Fitting a minibinder to a lipocalin-like domain

Aromatic rings and leucines want cover from water, while polar groups give up their water only reluctantly unless a new partner is waiting. The site on our target, a lipocalin-like domain-containing protein from Bacteroidales, mixes the two kinds across strands, loops and helices. The problem is to bury the first without stranding the second.

The target: MNFKGSHVLLLFFLSNLLFLSCSDDKDILKLDAESLKQTSWSGQHIESYNGGENVLYSEVGIIFYTTETGRYDLKYETDVDPSITEFEYFVDGKLLFIKNNISLGGYWLLIEKSKDKMVLEQSSGGEYSYKATLILERRH

The starting minibinder, 91 residues long: DEELEEKILKIVKEEKEKRLKDLYEEMSEEMKEHIVENMKEEIKLALELAKKYPGLDKIPINVFLPQEVVELGGLKSPKQVFTVDLEEVQQ

Structure prediction before any mutation:
């Protein structure tokens, strides 16, 4: 019987995630608009759909201007120049809610955060549903 | 609750006709049904969020198009964002 290394790694990560759900980890794994304002982030926007058979990559930059406003840019692989969009938002615990009817609009769930990194997820639907991930690194 | 479901389906119809009109007419019935179910689930999640976060009256929801529709429409992403007015659902 073949044992896949990815299953071992997944179980290891799941064990660590359960441990990280203690009260100290709750303070680390949350969003705060006062901490986000006037910060700049860059990274990858990864969209997975059709049961994971399709994966779409775009480069993303996000600037949080105030506790309620920001601006992002997206550049898909076929784009010459990024598209630039202003947005309104709020945060509450692990939730980032982008209010506008725009490409990154809707609710994003924080799944990982450190001083210089944030990972947020957005998902919808059932078995063949869409999943988007923002993998962001702090910039200056 | 059948009354709530009817309000959701009305919003689904209005939003898909507003944003996807030309593409929707070229979709198979199977694809159309998938999109409707996706929108229903998104609206139900938005309603749950509105219960937790007072002041959310217009919530963006995400509709996710099949690859065939993305290619047909020349779209860059399967994600289409709609705005749902929660006052229409919760009346």
């Amino acid at each position: 019987m073949n044992f896949k290394g990815s299953h071992v790694l997944l179980l290891f990560f799941l064990s660590n995630l359960l441990f990280l759900s203690c009260s100290d980890d709750k303070d680390i794994l949350k969003l705060d608009a006062e901490s986000l304002k006037q910060t700049s982030w860059s990274g990858q926007h990864i969209e997975s759909y059709n049961g994971g058979e399709n994966v779409l990559y775009s480069e993303v930059g996000i600037i949080f201007y105030t506790t309620e406003t920001g601006r992002y840019d997206l550049k898909y692989e076929t784009d010459v120049d990024p598209s630039i969009t202003e947005f309104e938002y709020f945060v509450d615990g692990k939730l980032l809610f982008i209010k506008n009817n725009i490409s990154l609009g809707g609710y994003w769930l924080l799944i990982e955060k450190s001083k210089d990194k944030m990972v947020l997820e957005q998902s919808s639907g059932g078995e063949y549903s869409y999943k988007a991930t923002l993998i962001l690194e702090r910039r200056h | 609750d059948e009354e709530l479901e009817e309000k959701i389906l009305k919003i689904v119809k209005e939003e898909k006709e507003k944003r996807l009109k030309d593409l929707y007419e070229e979709m198979s019935e199977e694809m159309k049904e998938h999109i409707v179910e996706n929108m229903k689930e998104e609206i139900k999640l938005a309603l749950e969020l509105a219960k937790k976060y007072p002041g959310l009256d217009k919530i963006p929801i995400n509709v996710f198009l099949p690859q065939e529709v993305v290619e047909l429409g020349g779209l860059k992403s399967p994600k289409q964002v709609f705005t749902v007015d929660l006052e229409e659902v919760q009346q």

Every structure here is a computer model, and every verdict on binding is a prediction drawn from the modelled interface, with nothing measured. Each mutant makes one edit to the parent, meaning the best design so far.

1. L56V shortens a leucine in a binder loop. The starting design has no reliable placement on the target, so Leu56 has no known partners. Carrying L56V, the modelled complex appears about as stable as the parent. The mutant's placement is uncertain too, which leaves little to interpret, and the parent stays.

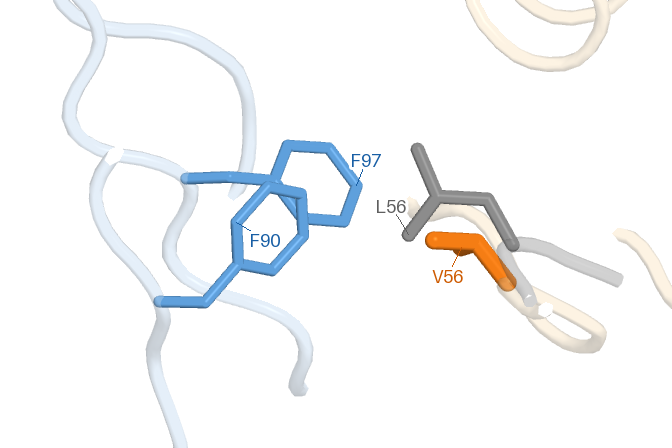
L56V near the target's Phe90 and Phe97, with the old side chain in gray, the new one in orange and target residues in blue. These views use one predicted model apiece and draw its polar contacts as dashes; the text counts only contacts that most of the models share.

2. F64I replaces a ring in the binder's first strand with a branched aliphatic side chain. Again, no contacts can be assigned to the old residue. The edit yields a binder predicted to grip the target far more firmly. A credible pose emerges, with Ile64 against the target's Ser124, Tyr128 and Tyr130. Isoleucine suits strands and may fit beside these tyrosines more easily than a bulky ring. This mutant becomes the parent.

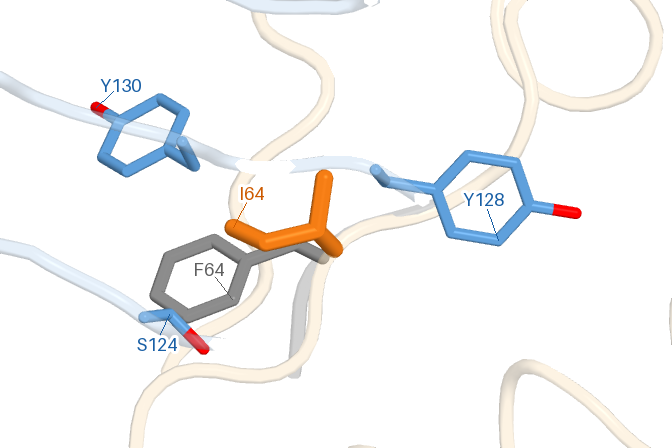
F64I with the target's Ser124, Tyr128 and Tyr130, the old binder overlaid on the new pose.

3. N38L removes an amide from the binder's second helix, where Asn38 just grazes the target's Ser124 and Gly125. In the prediction, this mutant performs worse than the parent. Leu38 reaches the target's Tyr128, and hydrogen bonds form elsewhere, but the binder's Pro60 loses the target's Phe97. Perhaps a polar side chain is a better neighbor for the exposed backbone of this target loop.

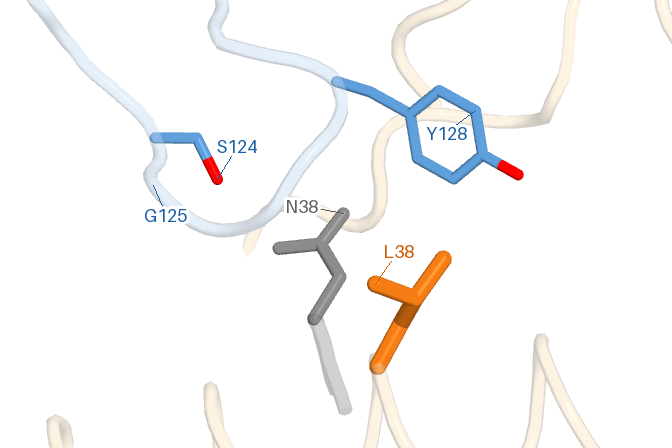
N38L beside the target's Ser124, Gly125 and Tyr128.

4. P78Q changes a binder loop proline that rests against the target's Tyr49 and Tyr130. As far as predicted binding goes, the edit is detrimental. Gln78 keeps Tyr49 and hydrogen-bonds to the target's Asn54, but lets go of Tyr130. Although neighboring binder residues also pick up Tyr49, the gains apparently cannot replace a rigid ring that both shapes the loop and lies against the tyrosine pair.

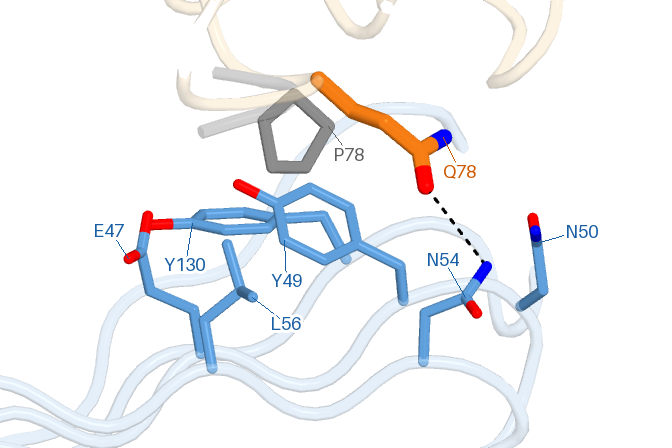
P78Q among the target's Tyr49, Asn54, Tyr130 and nearby residues.

5. L56P returns to the binder's Leu56, which in the current parent nestles against the target's Phe90 and Phe97. The mutant's affinity is estimated to be far lower than the parent's. The model can no longer settle on a pose. Proline has less reach than leucine and restricts the backbone, so it may both uncover the phenylalanines and bend the loop out of shape.

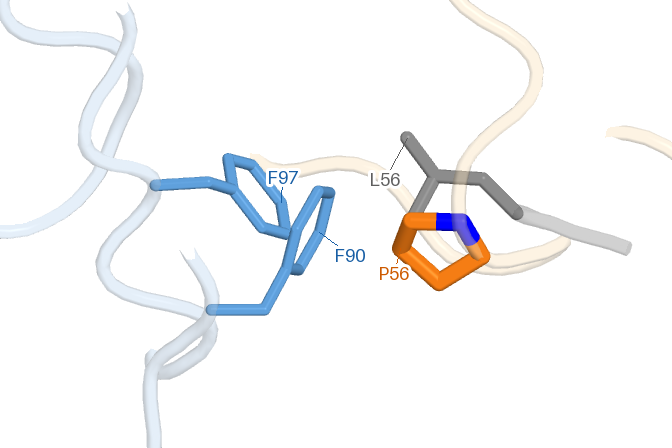
L56P with the target's Phe90 and Phe97.

6. I59K puts a charge in the binder's first strand, where Ile59 leans on the target's Tyr107. If the binder takes on I59K, its engagement with the target is expected to be severely impaired. Lys59 touches the target's Phe97 instead and finds no salt bridge, while the binder's Leu45 loses the target's Leu10. An unpaired charge among aromatic rings is a likely cost, as is giving up a good strand former.

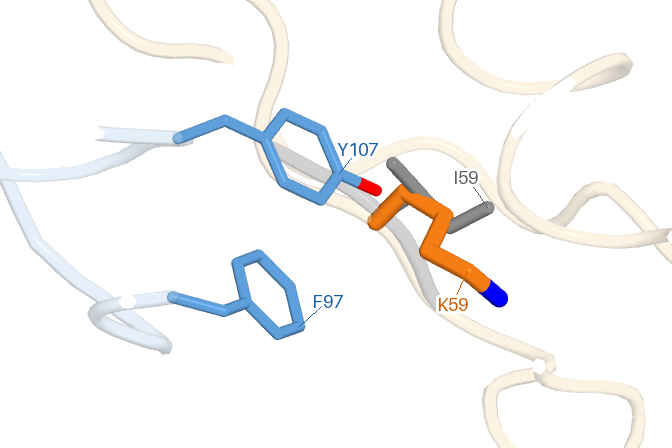
I59K with the target's Phe97 and Tyr107.

7. K79R swaps one positive side chain for another in the binder's second strand. Lys79 hydrogen-bonds to the target's Gln122 and Ser103 backbone, and lies along its Tyr130. Carrying K79R, the modelled complex appears less stable than the parent. Arg79 keeps all the same partners, and the binder's Ile64 even adds the target's Gly125, so the contacts do not explain the drop. The broader guanidinium group may simply fit less comfortably.

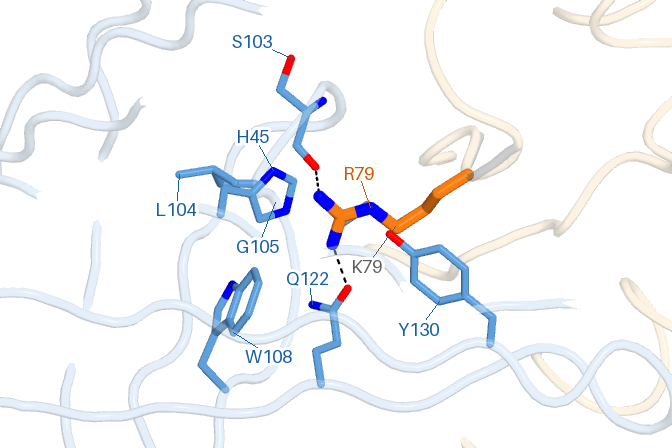
K79R with the target's Ser103, Gln122, Tyr130 and surrounding residues.

8. E48Q neutralizes a glutamate in the binder's second helix that only brushes the target's Leu14. This yields a binder predicted to hold the target about as firmly as the parent does. Gln48 has no lasting contact, and the binder's Leu45 slips off the target's Leu10. The charge at this fringe position seems to matter little, and the parent is kept.

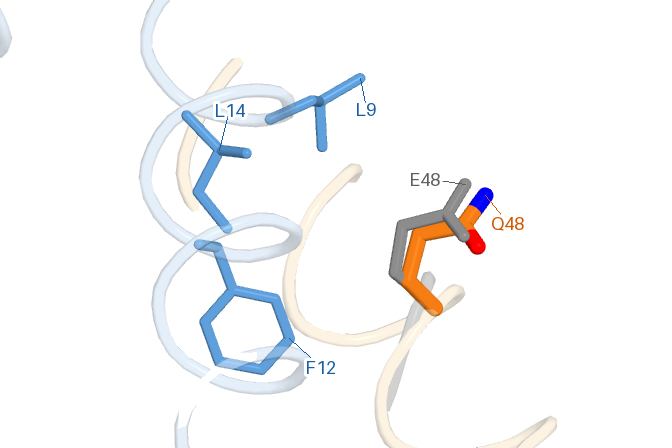
E48Q near the target's Leu9, Phe12 and Leu14.

9. N62R lengthens a residue in the binder's first strand whose backbone hydrogen-bonds to the target's Ser124. Against the target, the mutant is predicted to perform worse than the parent. Arg62 lies against the target's Gln122 and bonds to the backbone of its Ser123, but the Ser124 bond is gone and the binder's Ile64 loses the target's Tyr128. Making room for arginine probably nudges the strand out of position.

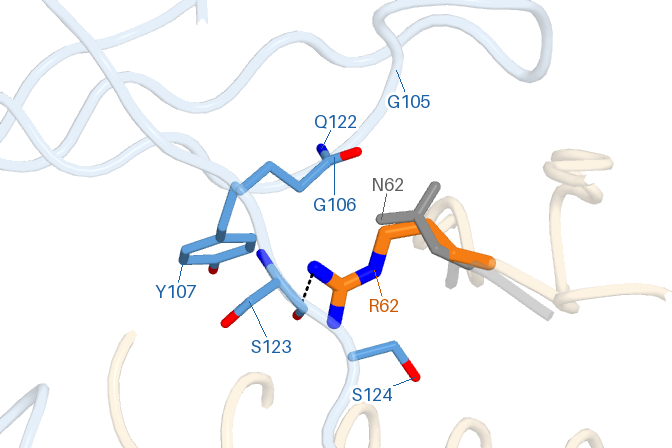
N62R with the target's Gln122, Ser123, Ser124 and nearby residues.

10. Y53N trims a binder loop tyrosine that contacts the target's Phe90, Asp92 and Leu95 and hydrogen-bonds to Asp92. For predicted binding, the edit is roughly neutral. Asn53 retains only Phe90. Elsewhere contacts are traded, with the binder's Leu49 gaining the target's Phe97 and its Pro60 moving from the target's Gly106 to Asn100. These adjustments may offset the missing ring, or the ring may contribute less than it appears to. The parent is unchanged.

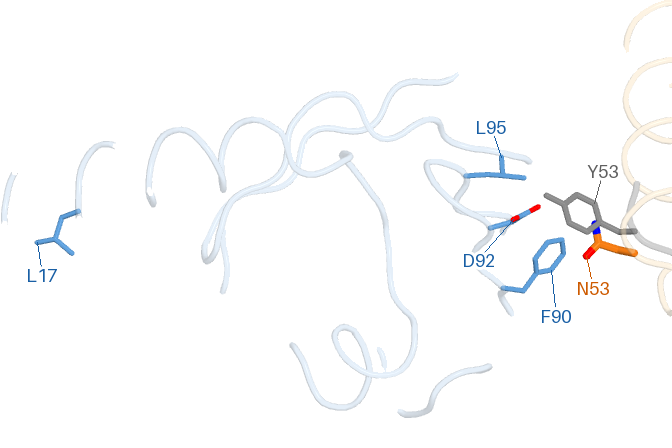
Y53N with the target's Leu17, Phe90, Asp92 and Leu95.

11. K58A cuts back a lysine in the binder's first strand that has no consistent partner on the target. The mutant's affinity is estimated to be much higher than the parent's. The pose shifts, and Ala58 sits against the target's Phe97 with a backbone hydrogen bond to its Tyr107. The binder's Leu56 adds the target's Leu95 and Tyr107, though the binder's Tyr53 gives up Phe90 and its bond to Asp92. Removing a long, charged side chain plausibly lets the strand settle closer to the aromatic surface. K58A joins F64I in the parent.

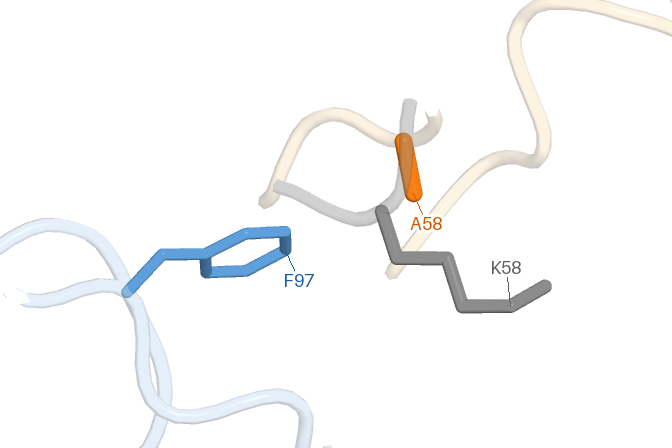
K58A and the target's Phe97, with the old binder superimposed on the new pose.

12. H34Y enlarges a histidine in the binder's second helix that makes no regular contact with the target. With H34Y, engagement is predicted to be greatly weakened. Tyr34 finds no partner either, yet distant contacts change. The binder's Leu56 loses the target's Leu95 and Tyr107, and its Tyr53 returns to Phe90 and Asp92. This looks like a partial reversal of the previous shift, although nothing local explains why.

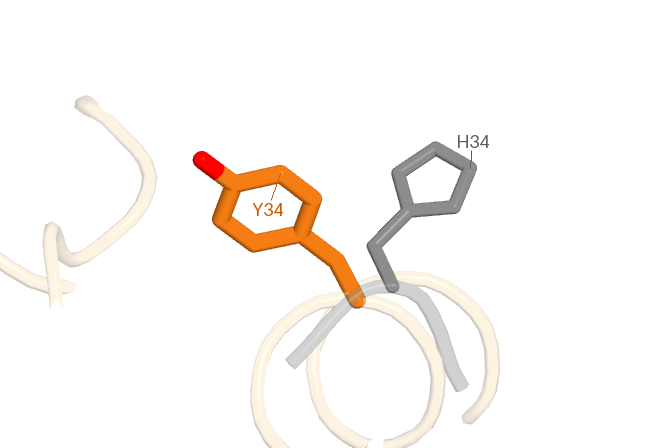
H34Y with the old binder overlaid on the new pose, and no target residue close enough to draw.

13. V81D introduces an acid into the binder's second strand, where Val81 fits against the target's Asn101 and Gly105. Carrying V81D, the modelled complex appears much less stable than the parent. Asp81 touches the target's Asn101 and Ile102 and bonds to its Ser103 backbone, but leaves Gly105. The binder's Glu42 also loses the target's Ser124 and Gly125. Aspartate is a poor strand former and costly to strip of water, which the new bond probably cannot repay.

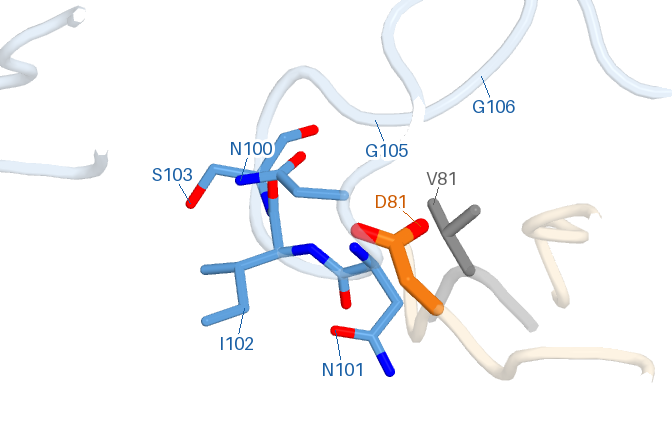
V81D beside the target's Asn101, Ile102, Ser103, Gly105 and their neighbors.

14. P60I replaces a proline in the binder's first strand that contacts the target's Phe97, Gly106 and Tyr107. The edit yields a binder predicted to grip more firmly than the parent. Ile60 keeps those partners, extends to the target's Lys99 and Gly105, and forms a backbone hydrogen bond with Tyr107. The binder's His34 and Asn38 also engage the target's Tyr128 and Gly125 respectively, while its Asn62 loses some hydrogen bonding. Isoleucine likely helps by covering more surface and supplying the backbone NH that proline lacks. P60I is carried forward.

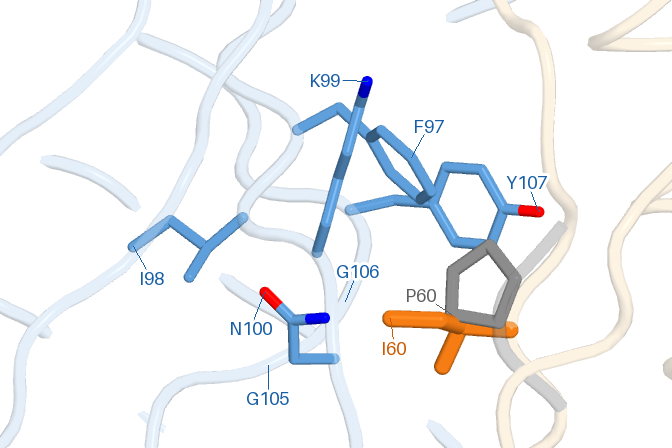
P60I with the target's Phe97, Lys99, Gly105, Gly106 and Tyr107, the old binder laid over the new pose.

15. H34R revisits the binder's His34, which now hydrogen-bonds to the target's Glu127 and touches both it and Tyr128. In the model, this mutant performs on par with the parent. Arg34 forms a salt bridge with Glu127 but drops Tyr128, and the binder's Asn38 no longer rests on the target's Gly125. The charge pair seems only to make up for the lost packing, so histidine stays.

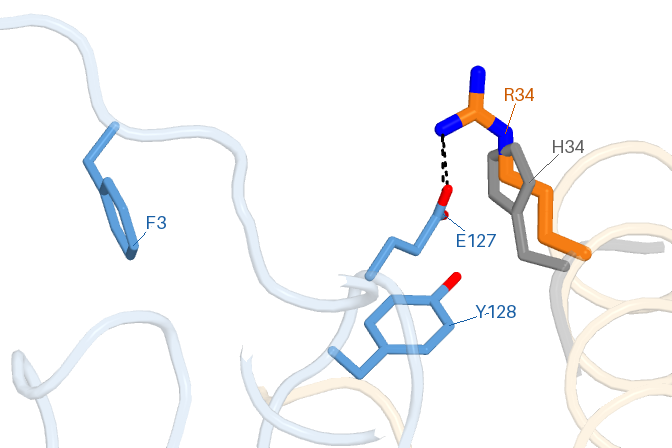
H34R with the target's Phe3, Glu127 and Tyr128.

16. L56Y places a ring where the binder's Leu56 meets the target's Phe90, Leu95 and Phe97. As far as predicted binding goes, the edit is strongly detrimental. Tyr56 keeps the phenylalanines and trades Leu95 for the target's Tyr107. Meanwhile the binder's Ala58 loses Phe97, and its Ile60 loses the target's Lys99 and Gly105. Like proline, tyrosine seems the wrong shape here, in this case perhaps propping the adjoining strand away from the target.

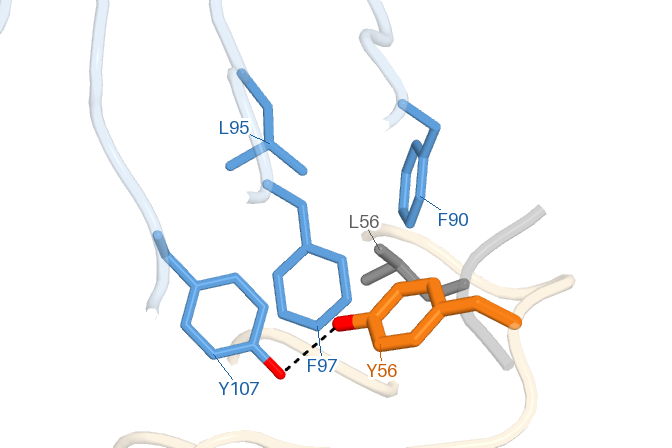
L56Y among the target's Phe90, Leu95, Phe97 and Tyr107.

The best design overall combines F64I, K58A and P60I. It has a confidently modelled interface and is predicted to bind far better than the start.

Its sequence: DEELEEKILKIVKEEKEKRLKDLYEEMSEEMKEHIVENMKEEIKLALELAKKYPGLDAIIINVILPQEVVELGGLKSPKQVFTVDLEEVQQ

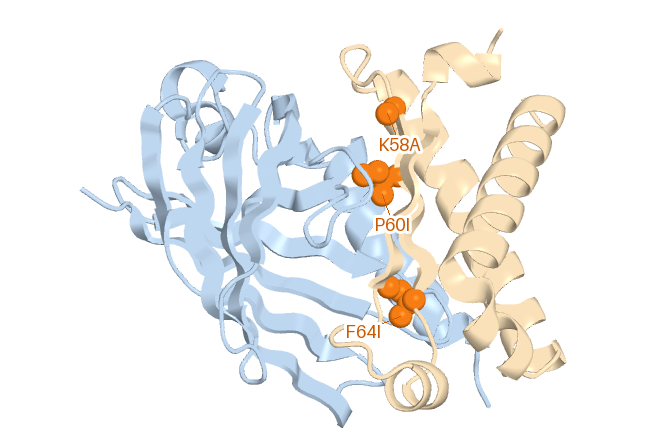
The final complex, with the target in pale blue, the binder in pale orange and side chains that differ from the start as orange spheres.

So what does this target want? The predictions favor compact, nonpolar side chains along the binder's first strand and the loop before it. Leucine at 56, alanine at 58 and isoleucine at 60 together cover the target's patch around Phe90, Leu95, Phe97 and Tyr107. Isoleucine at binder position 64 meets the target's Tyr128 and Tyr130, while proline at 78 lies against its Tyr49 and Tyr130, and valine at 81 against its Asn101 and Gly105.

Among the binder's polar residues, the models prefer modest size. Asn38 and Asn62 suit the target's Ser124 and Gly125 region, and Lys79 bonds to the target's Gln122 and the backbone of its Ser103 and Gly105. Binder positions 48 and 53 tolerate the amides tried there, and 34 accepts histidine or arginine beside the target's Glu127.

The predictions argue against lysine at binder positions 58 and 59, aspartate at 81, arginine at 62 or 79, proline or tyrosine at 56, tyrosine at 34, leucine at 38 and glutamine at 78. Above all, they favor a close-fitting strand, and an extra hydrogen bond does not appear to compensate for disturbing it.